A binder for the DUF6265 domain-containing protein from Alphaproteobacteria faces a chemically mixed site. Its strands and loops set aromatic and aliphatic side chains among acidic and basic ones, so covering the nonpolar surface risks taking water away from charged groups. None of the binders here has been made or tested; all structures and effects on binding are predictions.

Target sequence: MRLISSVLALSAYLTAPAFAGDLDFITGHWRSEPGRQVTEEIWTDGTGHLFLGVNRTLVDGEARAFEYMRIAWNEDGEGEYCAQPNGGEATCFRLVETGESHVVFENAGHDFPQRIRYAREDETLTATISDMTGEQSFSFVWTLVTD

Starting minibinder, 63 residues: NITIDPENLGDPYLIAEELVKAIREKGHSLDEAIAKAKELAGGDKELAEIIINEVLRLFRESQ

Co-folded model of the target and the binder:
Amino acid sequence: MRLISSVLALSAYLTAPAFAGDLDFITGHWRSEPGRQVTEEIWTDGTGHLFLGVNRTLVDGEARAFEYMRIAWNEDGEGEYCAQPNGGEATCFRLVETGESHVVFENAGHDFPQRIRYAREDETLTATISDMTGEQSFSFVWTLVTD
Amino acid sequence: NITIDPENLGDPYLIAEELVKAIREKGHSLDEAIAKAKELAGGDKELAEIIINEVLRLFRESQ
């Protein structure tokens, strides 16, 4: 009697195409804790299968940096996160996973980060950037701005 | 382990540039760069955050 190949749990999560509605948790104005440095992210909803985002860094109340971001889907239906730090060249990451309140994007060809994860819990949005293993990581934490 | 040009020690943004070079050009890890940023900040957590965020932002920029 021959039994089953050993590789069973490897790719169960990787093939489902994400729909724009699955990422609606990201929409809003998000701000870090008060302090000398304040960071913000602002995201539109996904109307037209396009999320537009911006990131702003303030230090001592003055603008230090910004980024443009977008999440869009290509002609093959594959989701993509692109960031343009200070409006420069885009670095893009492939959408590889979605859940009820999280999304993961990857670019194994980038030196760092190679993985970007957004996760929402209540009124807290966390972005975790890492290498492909997750061993080198850093998290940004924001609270939803109301009013 | 990471060496910073003494002329740059008064500027968190120049420190961050050197830390990114240490990672990209000299094989240091992000954890080592974060630890160095905290060391250079001398216990000033807000200064450490400014350096660290600048490191991470510079990594997001294309070369």
């Amino acid at each position: 009697m021959r039994l089953i190949s050993s590789v069973l749990a490897l790719s169960a999560y990787l093939t489902a195409p994400a729909f724009a509605g699955d990422l609606d948790f990201i929409t809003g104005h998000w701000r870090s804790e008060p302090g000398r440095q304040v960071t913000e992210e602002i995201w539109t909803d996904g109307t037209g299968h396009l999320f537009l985002g911006v990131n702003r860094t303030l230090v001592d109340g003055e603008a230090r940096a910004f980024e443009y971001m977008r999440i869009a889907w290509n002609e093959d239906g594959e989701g993509e996160y692109c960031a343009q730090p200070n409006g420069g060249e885009a670095t893009c990451f492939r959408l590889v996973e979605t859940g009820e309140s999280h999304v993961v994007f990857e670019n194994a060809g980038h030196d760092f980060p190679q993985r970007i994860r957004y996760a929402r819990e209540d009124e807290t949005l966390t972005a975790t950037i890492s290498d492909m293993t997750g061993e080198q990581s850093f998290s940004f934490v924001w609270t939803l701005v109301t009013d | 382990n990471i060496t910073i040009d003494p002329e740059n020690l008064g500027d968190p943004y120049l420190i961050a540039e050197e830390l990114v070079k240490a990672i990209r050009e000299k094989g240091h890890s992000l954890d080592e760069a974060i630890a160095k940023a905290k060391e250079l900040a001398g216990g000033d957590k807000e200064l450490a955050e400014i350096i660290i965020n600048e490191v991470l932002r510079l990594f997001r920029e294309s070369q």

The binder meets the target mainly through helix 3. Each variant is built on, and compared with, the current lead, meaning the best design up to that point.

The variant carrying p.Arg57Phe and p.Ser62Pro is predicted to be a better binder than the start. Arg57 on helix 3 holds its positive charge near target Arg64. Phenylalanine removes that likely repulsion, keeps contact with target Ala65 and reaches Pro85 and Asn86. In the binder's final loop, Pro62 rests against target Glu89, which serine only grazes. Either replacement could be responsible, and both are carried forward.

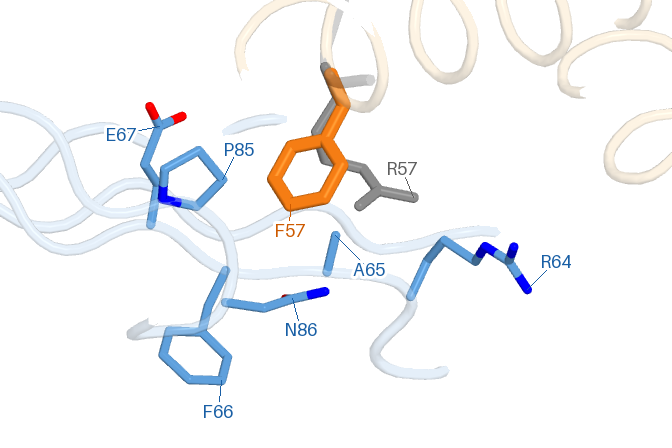
Replacement p.Arg57Phe, with the old side chain gray, the new one orange, and target residues including Arg64, Ala65, Pro85 and Asn86 blue. In every panel, a dashed line is a polar contact in that particular model; some don't hold up in repeat predictions, and the text doesn't count them.

The affinity of the p.Asp31Leu and p.Asn53Leu variant is estimated to be far lower than the current lead's. Leu31 on helix 2 finds target Phe112, while position 53 on helix 3 leaves target Gln37 for Phe140. The binder shifts, losing contacts that include its Arg24 salt bridge to target Asp111. The new nonpolar contacts appear to come at the expense of the existing fit, and neither replacement is kept.

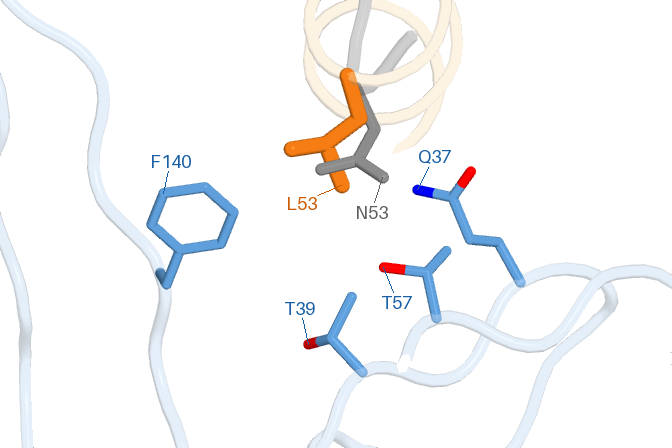
Replacement p.Asn53Leu beside target Gln37, Thr39, Thr57 and Phe140.

Computed against the current lead, p.Phe59Met is positive for binding. Phenylalanine at this helix 3 position touches target Asp111 and Phe112, whereas methionine touches only Phe112, and binder Asp31 gains a hydrogen bond to target Gln136. A flexible chain may fit this target loop more easily than a rigid ring. Met59 is retained.

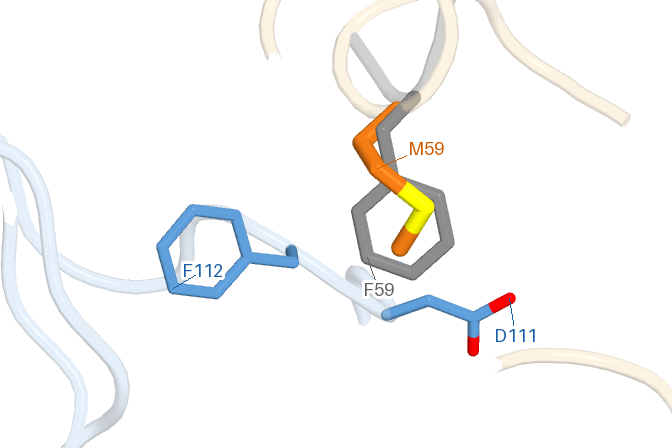
Replacement p.Phe59Met beside target Asp111 and Phe112.

For binding, p.Glu46Lys with p.Ile50Val is predicted to be very harmful. In the current lead's helix 3, Glu46 hydrogen-bonds to the backbone of target Arg36, and Ile50 lies against target Arg36, Gln37 and Val59. The variant cannot be placed reliably, so its contacts are unknown. Lysine near an arginine and a shorter nonpolar chain are both plausible costs. The pair is dropped.

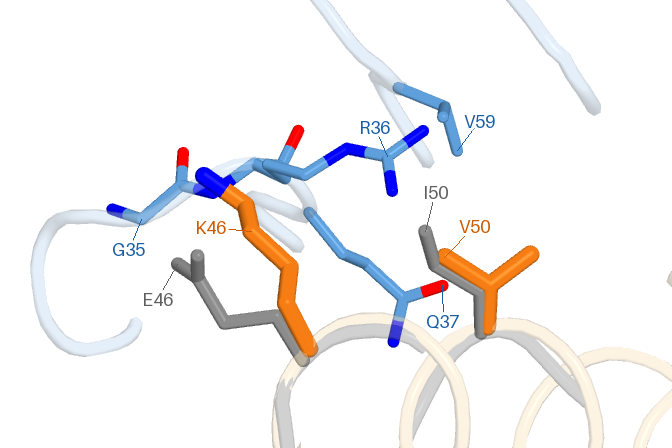
Replacements p.Glu46Lys and p.Ile50Val, laid onto the earlier design's pose near target Arg36, Gln37 and Val59.

Replacement p.Met59Leu is modelled as a neutral change. Leucine leans on target Phe112 as methionine does, suggesting that a medium-sized nonpolar chain suffices and sulfur is unnecessary. Met59 stays.

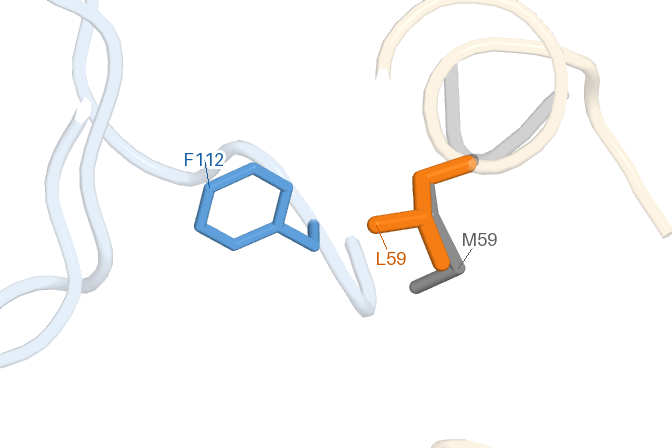
Replacement p.Met59Leu next to target Phe112.

With p.Phe57Lys and p.Met59Thr, estimated affinity falls far below the current lead's. Lys57 keeps target Ala65 but gives up Pro85 and Asn86. Thr59 still touches target Phe112 and adds hydrogen bonds with His110 and the Phe112 backbone. These apparently fail to make up for the loss of larger nonpolar groups, although the blame cannot be divided. Both replacements are set aside.

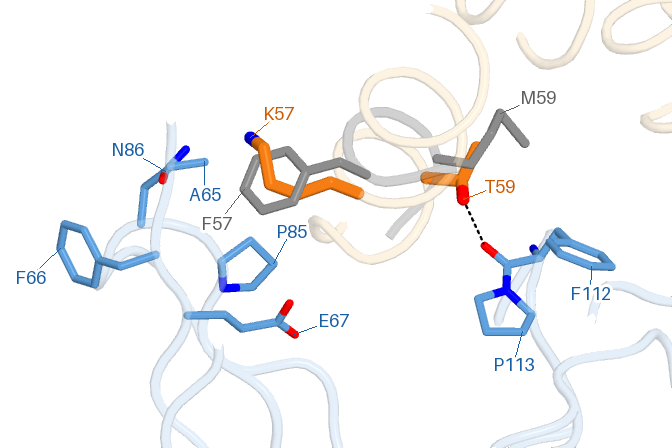
Replacements p.Phe57Lys and p.Met59Thr with target Ala65, Pro85, Asn86 and Phe112.

The computed outcome of p.Ile50Gln with p.Asn53Ala is strongly negative for binding. Both original side chains touch target Gln37, and Ile50 also covers target Arg36 and Val59. No dependable bound structure emerges for the variant, so weakened packing around Gln37 is only a possible explanation. The current lead stands.

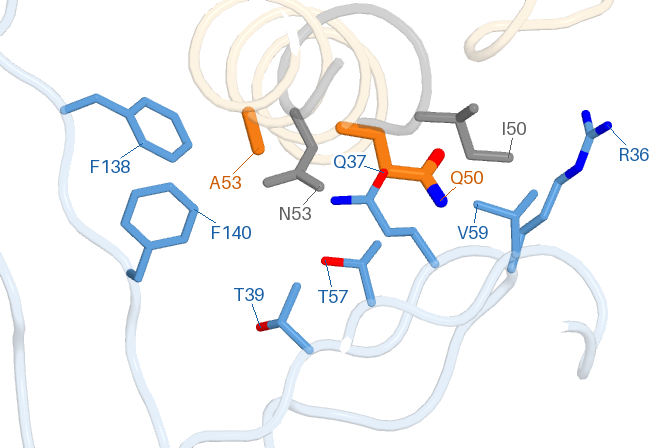
Replacements p.Ile50Gln and p.Asn53Ala near target Arg36, Gln37, Val59 and Phe140.

For binding, p.Arg60Leu is predicted to be beneficial. Arg60, at the end of helix 3, forms a salt bridge with target Glu67 and touches Pro113. Leucine gives up the bridge and settles among target Ala83, Pro85, Phe93 and Pro113, while its backbone hydrogen-bonds to target Thr91. This largely nonpolar pocket seems better served by a hydrocarbon than by a charge. Leu60 joins the current lead.

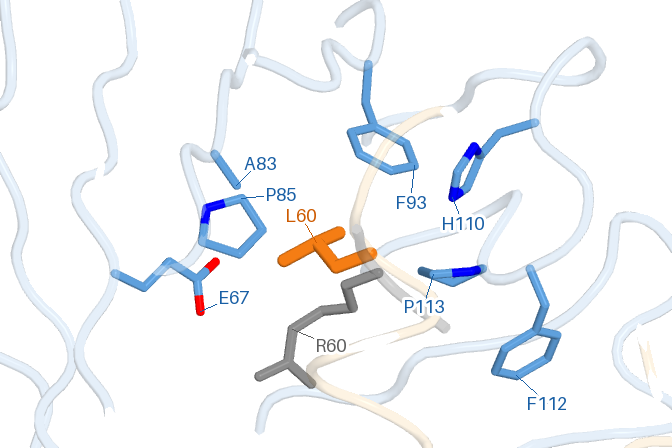
Replacement p.Arg60Leu among target Glu67, Ala83, Pro85, Phe93 and Pro113.

The variant with p.Leu56Arg and p.Phe57Tyr is expected to be a worse binder. Leu56 on helix 3 contacts target Phe112, Ile129, Phe138 and Phe140. Arginine gains a salt bridge to target Glu67 but loses Phe112 and Phe138. Tyr57 preserves most of the ring's packing and hydrogen-bonds to the target backbone at Phe66 and Asn86. A charge in the hydrophobic cluster therefore looks the likelier cost, though it is not isolated. Neither is kept.

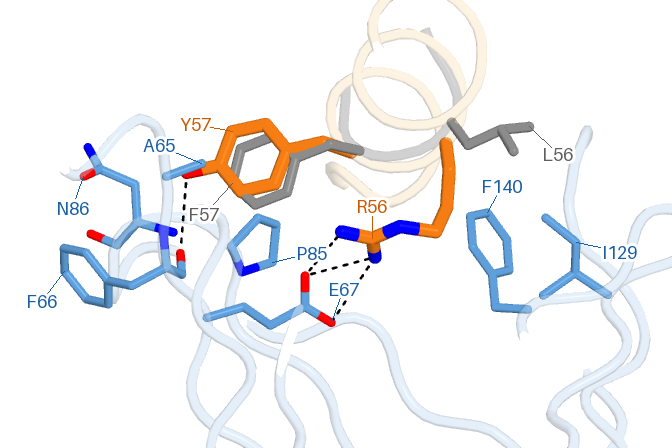
Replacements p.Leu56Arg and p.Phe57Tyr with target Phe66, Glu67, Asn86, Ile129 and Phe140.

The p.Tyr13Glu variant's affinity is estimated to be close to the current lead's. Like tyrosine, glutamate on helix 1 lies against target Arg64, and it adds a salt bridge there. Binder backbone hydrogen bonds to target Gln136 and Gln37 disappear, perhaps cancelling any gain. Tyr13 remains.

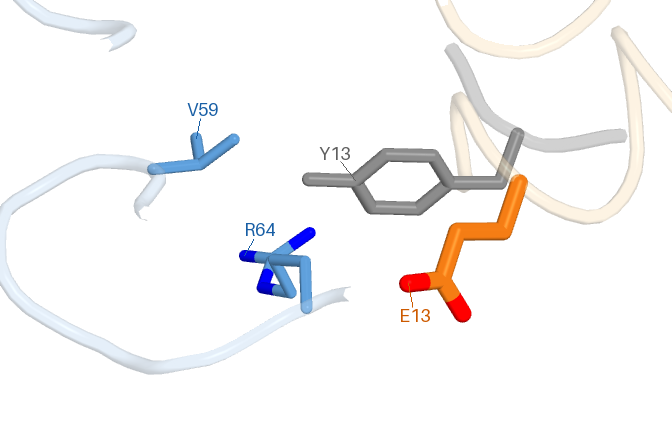
Replacement p.Tyr13Glu beside target Val59 and Arg64.

Computed against the current lead, p.Glu54Phe with p.Phe57Arg comes out positive for binding. Position 54 on helix 3 trades a salt bridge with target Arg64 for ring packing across Thr57, Val59 and Arg64 on the target's strands. Binder Arg57 leaves the patch around target Pro85 and forms salt bridges with target Glu41 and Glu67. It lacks these partners in the starting design, which suggests that its role depends on its neighbours. Both replacements go forward.

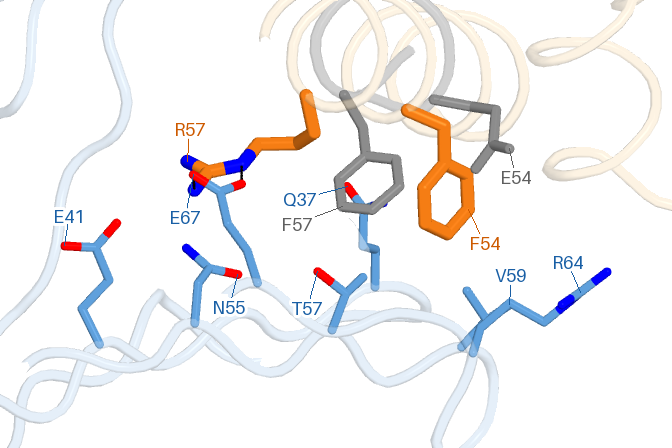
Replacements p.Glu54Phe and p.Phe57Arg with target Glu41, Thr57, Val59, Arg64 and Glu67.

For binding, p.Ile23Val is predicted to be inconsequential. Neither side chain at this helix 1 position makes lasting contact with the target, consistent with the small effect of trimming it. Ile23 stays.

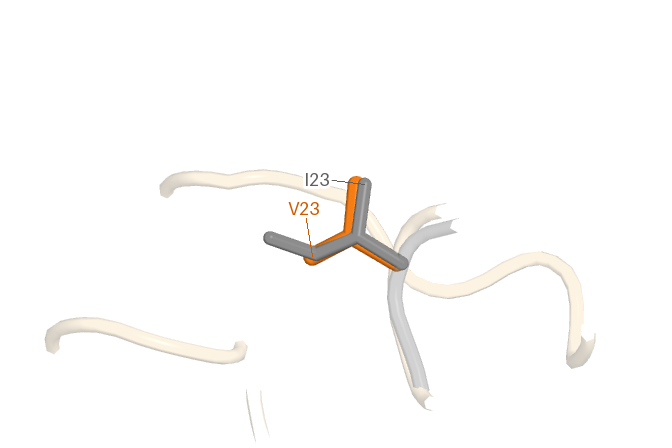
Replacement p.Ile23Val, with no target residue near enough to draw.

Combining p.Phe54Leu and p.Pro62Ser gives what is modelled as a worse binder. Leu54 only brushes target Thr57 and Ala65, in place of the ring's broad contact. Ser62 keeps proline's contact with target Glu89 and adds a backbone hydrogen bond to Thr91. Lost packing at position 54 is the more plausible cause, though the two are changed together. The pair is dropped.

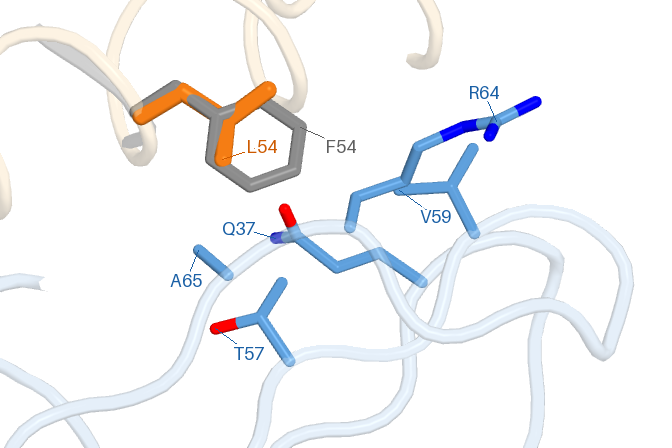
Replacement p.Phe54Leu near target Thr57, Val59, Arg64 and Ala65.

With p.Lys38Arg and p.Arg57Phe, estimated affinity stays near the current lead's. Position 38 on helix 2 has no persistent target contact before or after. Phe57 abandons the salt bridges to target Glu41 and Glu67 for packing against Ala65, Phe66, Pro85 and Asn86. The arrangements seem of similar value, which points to Phe54 as the main source of the earlier gain. The current lead is unchanged.

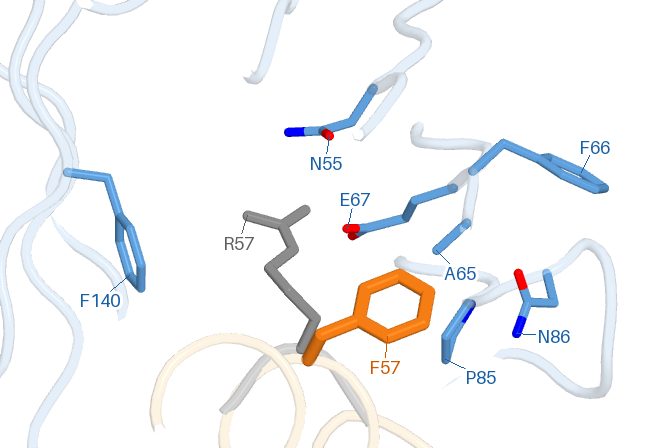
Replacement p.Arg57Phe among target Ala65, Phe66, Glu67, Pro85 and Asn86.

The computed outcome of p.Ile50Gln with p.Glu61Leu is flat for binding. Gln50 loses target Arg36 but stays on Gln37, adding a backbone hydrogen bond. In the binder's final loop, Leu61 touches target Pro85 as glutamate does. Tolerance of Gln50 here casts suspicion on p.Asn53Ala in the earlier pairing, although the surrounding design has since changed. Neither replacement is adopted.

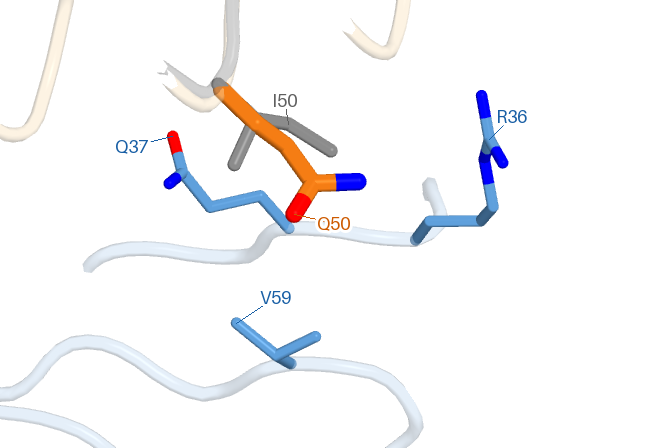
Replacement p.Ile50Gln beside target Arg36, Gln37 and Val59.

For binding, p.Glu46Gln with p.Met59Phe is predicted to be harmful. Gln46 preserves glutamate's contacts with target Arg36. Phe59 touches target Asp111 in addition to Phe112, while binder Tyr13 loses its packing and Asn53 its hydrogen bond to target Gln37. The bulkier ring may disturb the fit, in line with the earlier preference for methionine. Both are set aside.

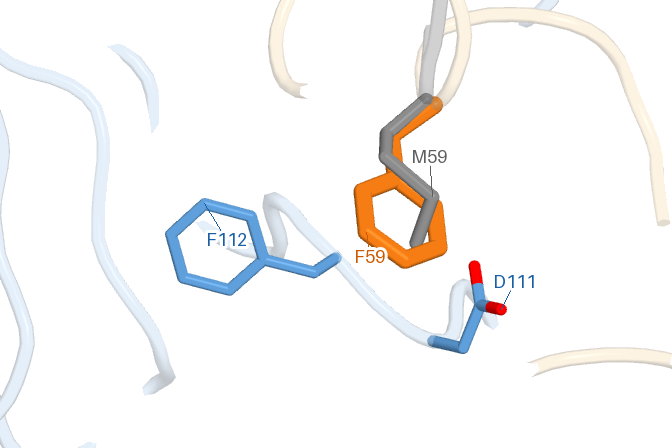
Replacement p.Met59Phe next to target Asp111 and Phe112.

Replacement p.Asp31Asn is expected to be neutral for binding. Acid and amide both hydrogen-bond to target Gln136, so the charge appears unnecessary. Asp31 remains.

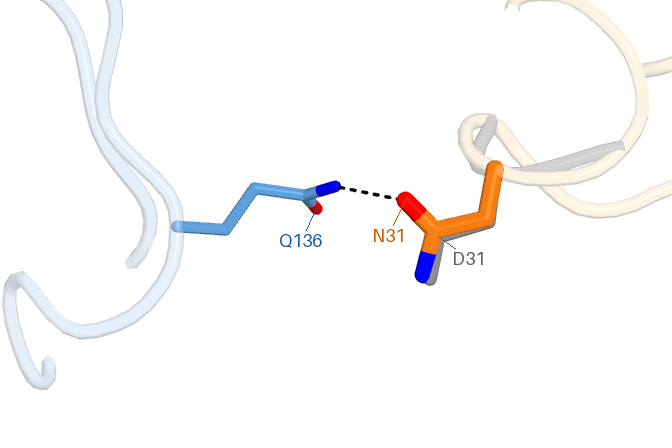
Replacement p.Asp31Asn beside target Gln136.

The affinity of the p.Glu46Thr and p.Arg57Asn variant is estimated to be about that of the current lead. Thr46 stays against target Arg36 without the hydrogen bond, and Asn57 loses arginine's salt bridges and scarcely reaches the target. The contacts do not explain why these losses cost so little. The current lead is retained.

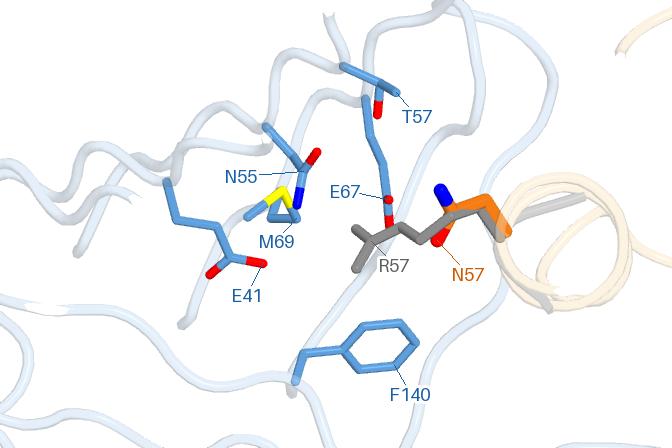
Replacement p.Arg57Asn near target Glu41, Asn55, Thr57, Glu67 and Phe140.

The best design overall carries p.Glu54Phe, p.Phe59Met, p.Arg60Leu and p.Ser62Pro, with position 57 back at arginine, and is predicted to bind far better than the start.

Final sequence: NITIDPENLGDPYLIAEELVKAIREKGHSLDEAIAKAKELAGGDKELAEIIINFVLRLMLEPQ

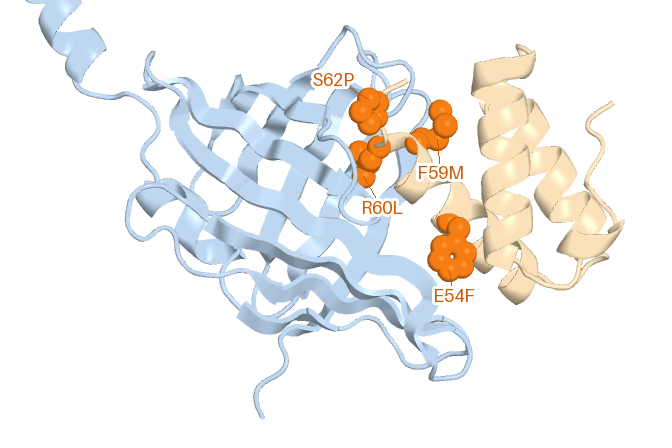
The final complex, with the target pale blue, the binder pale orange and side chains that differ from the start as orange spheres.

The predictions favor a binder whose helix 3 presents well-fitted nonpolar side chains. They prefer an aromatic ring at position 54 over target Thr57, Val59 and Arg64, and leucine at 56 in the cluster around target Ile129, Phe138 and Phe140. Position 59 does best with methionine or leucine against target Phe112, and position 60 with leucine in the pocket by target Phe93. Asn53 and Pro62 are reasonable to keep in the binder, though neither is varied alone. Position 57 is more permissive, accepting arginine, phenylalanine or asparagine in variants that carry Phe54.

The predictions disfavor phenylalanine at binder position 59. On the weaker evidence of paired replacements, they also argue against Arg56, Leu54, leucine or alanine at 53, Lys46 with Val50, and Lys57 with Thr59. An added salt bridge or hydrogen bond is no assurance of better predicted binding here, especially when it displaces nonpolar packing.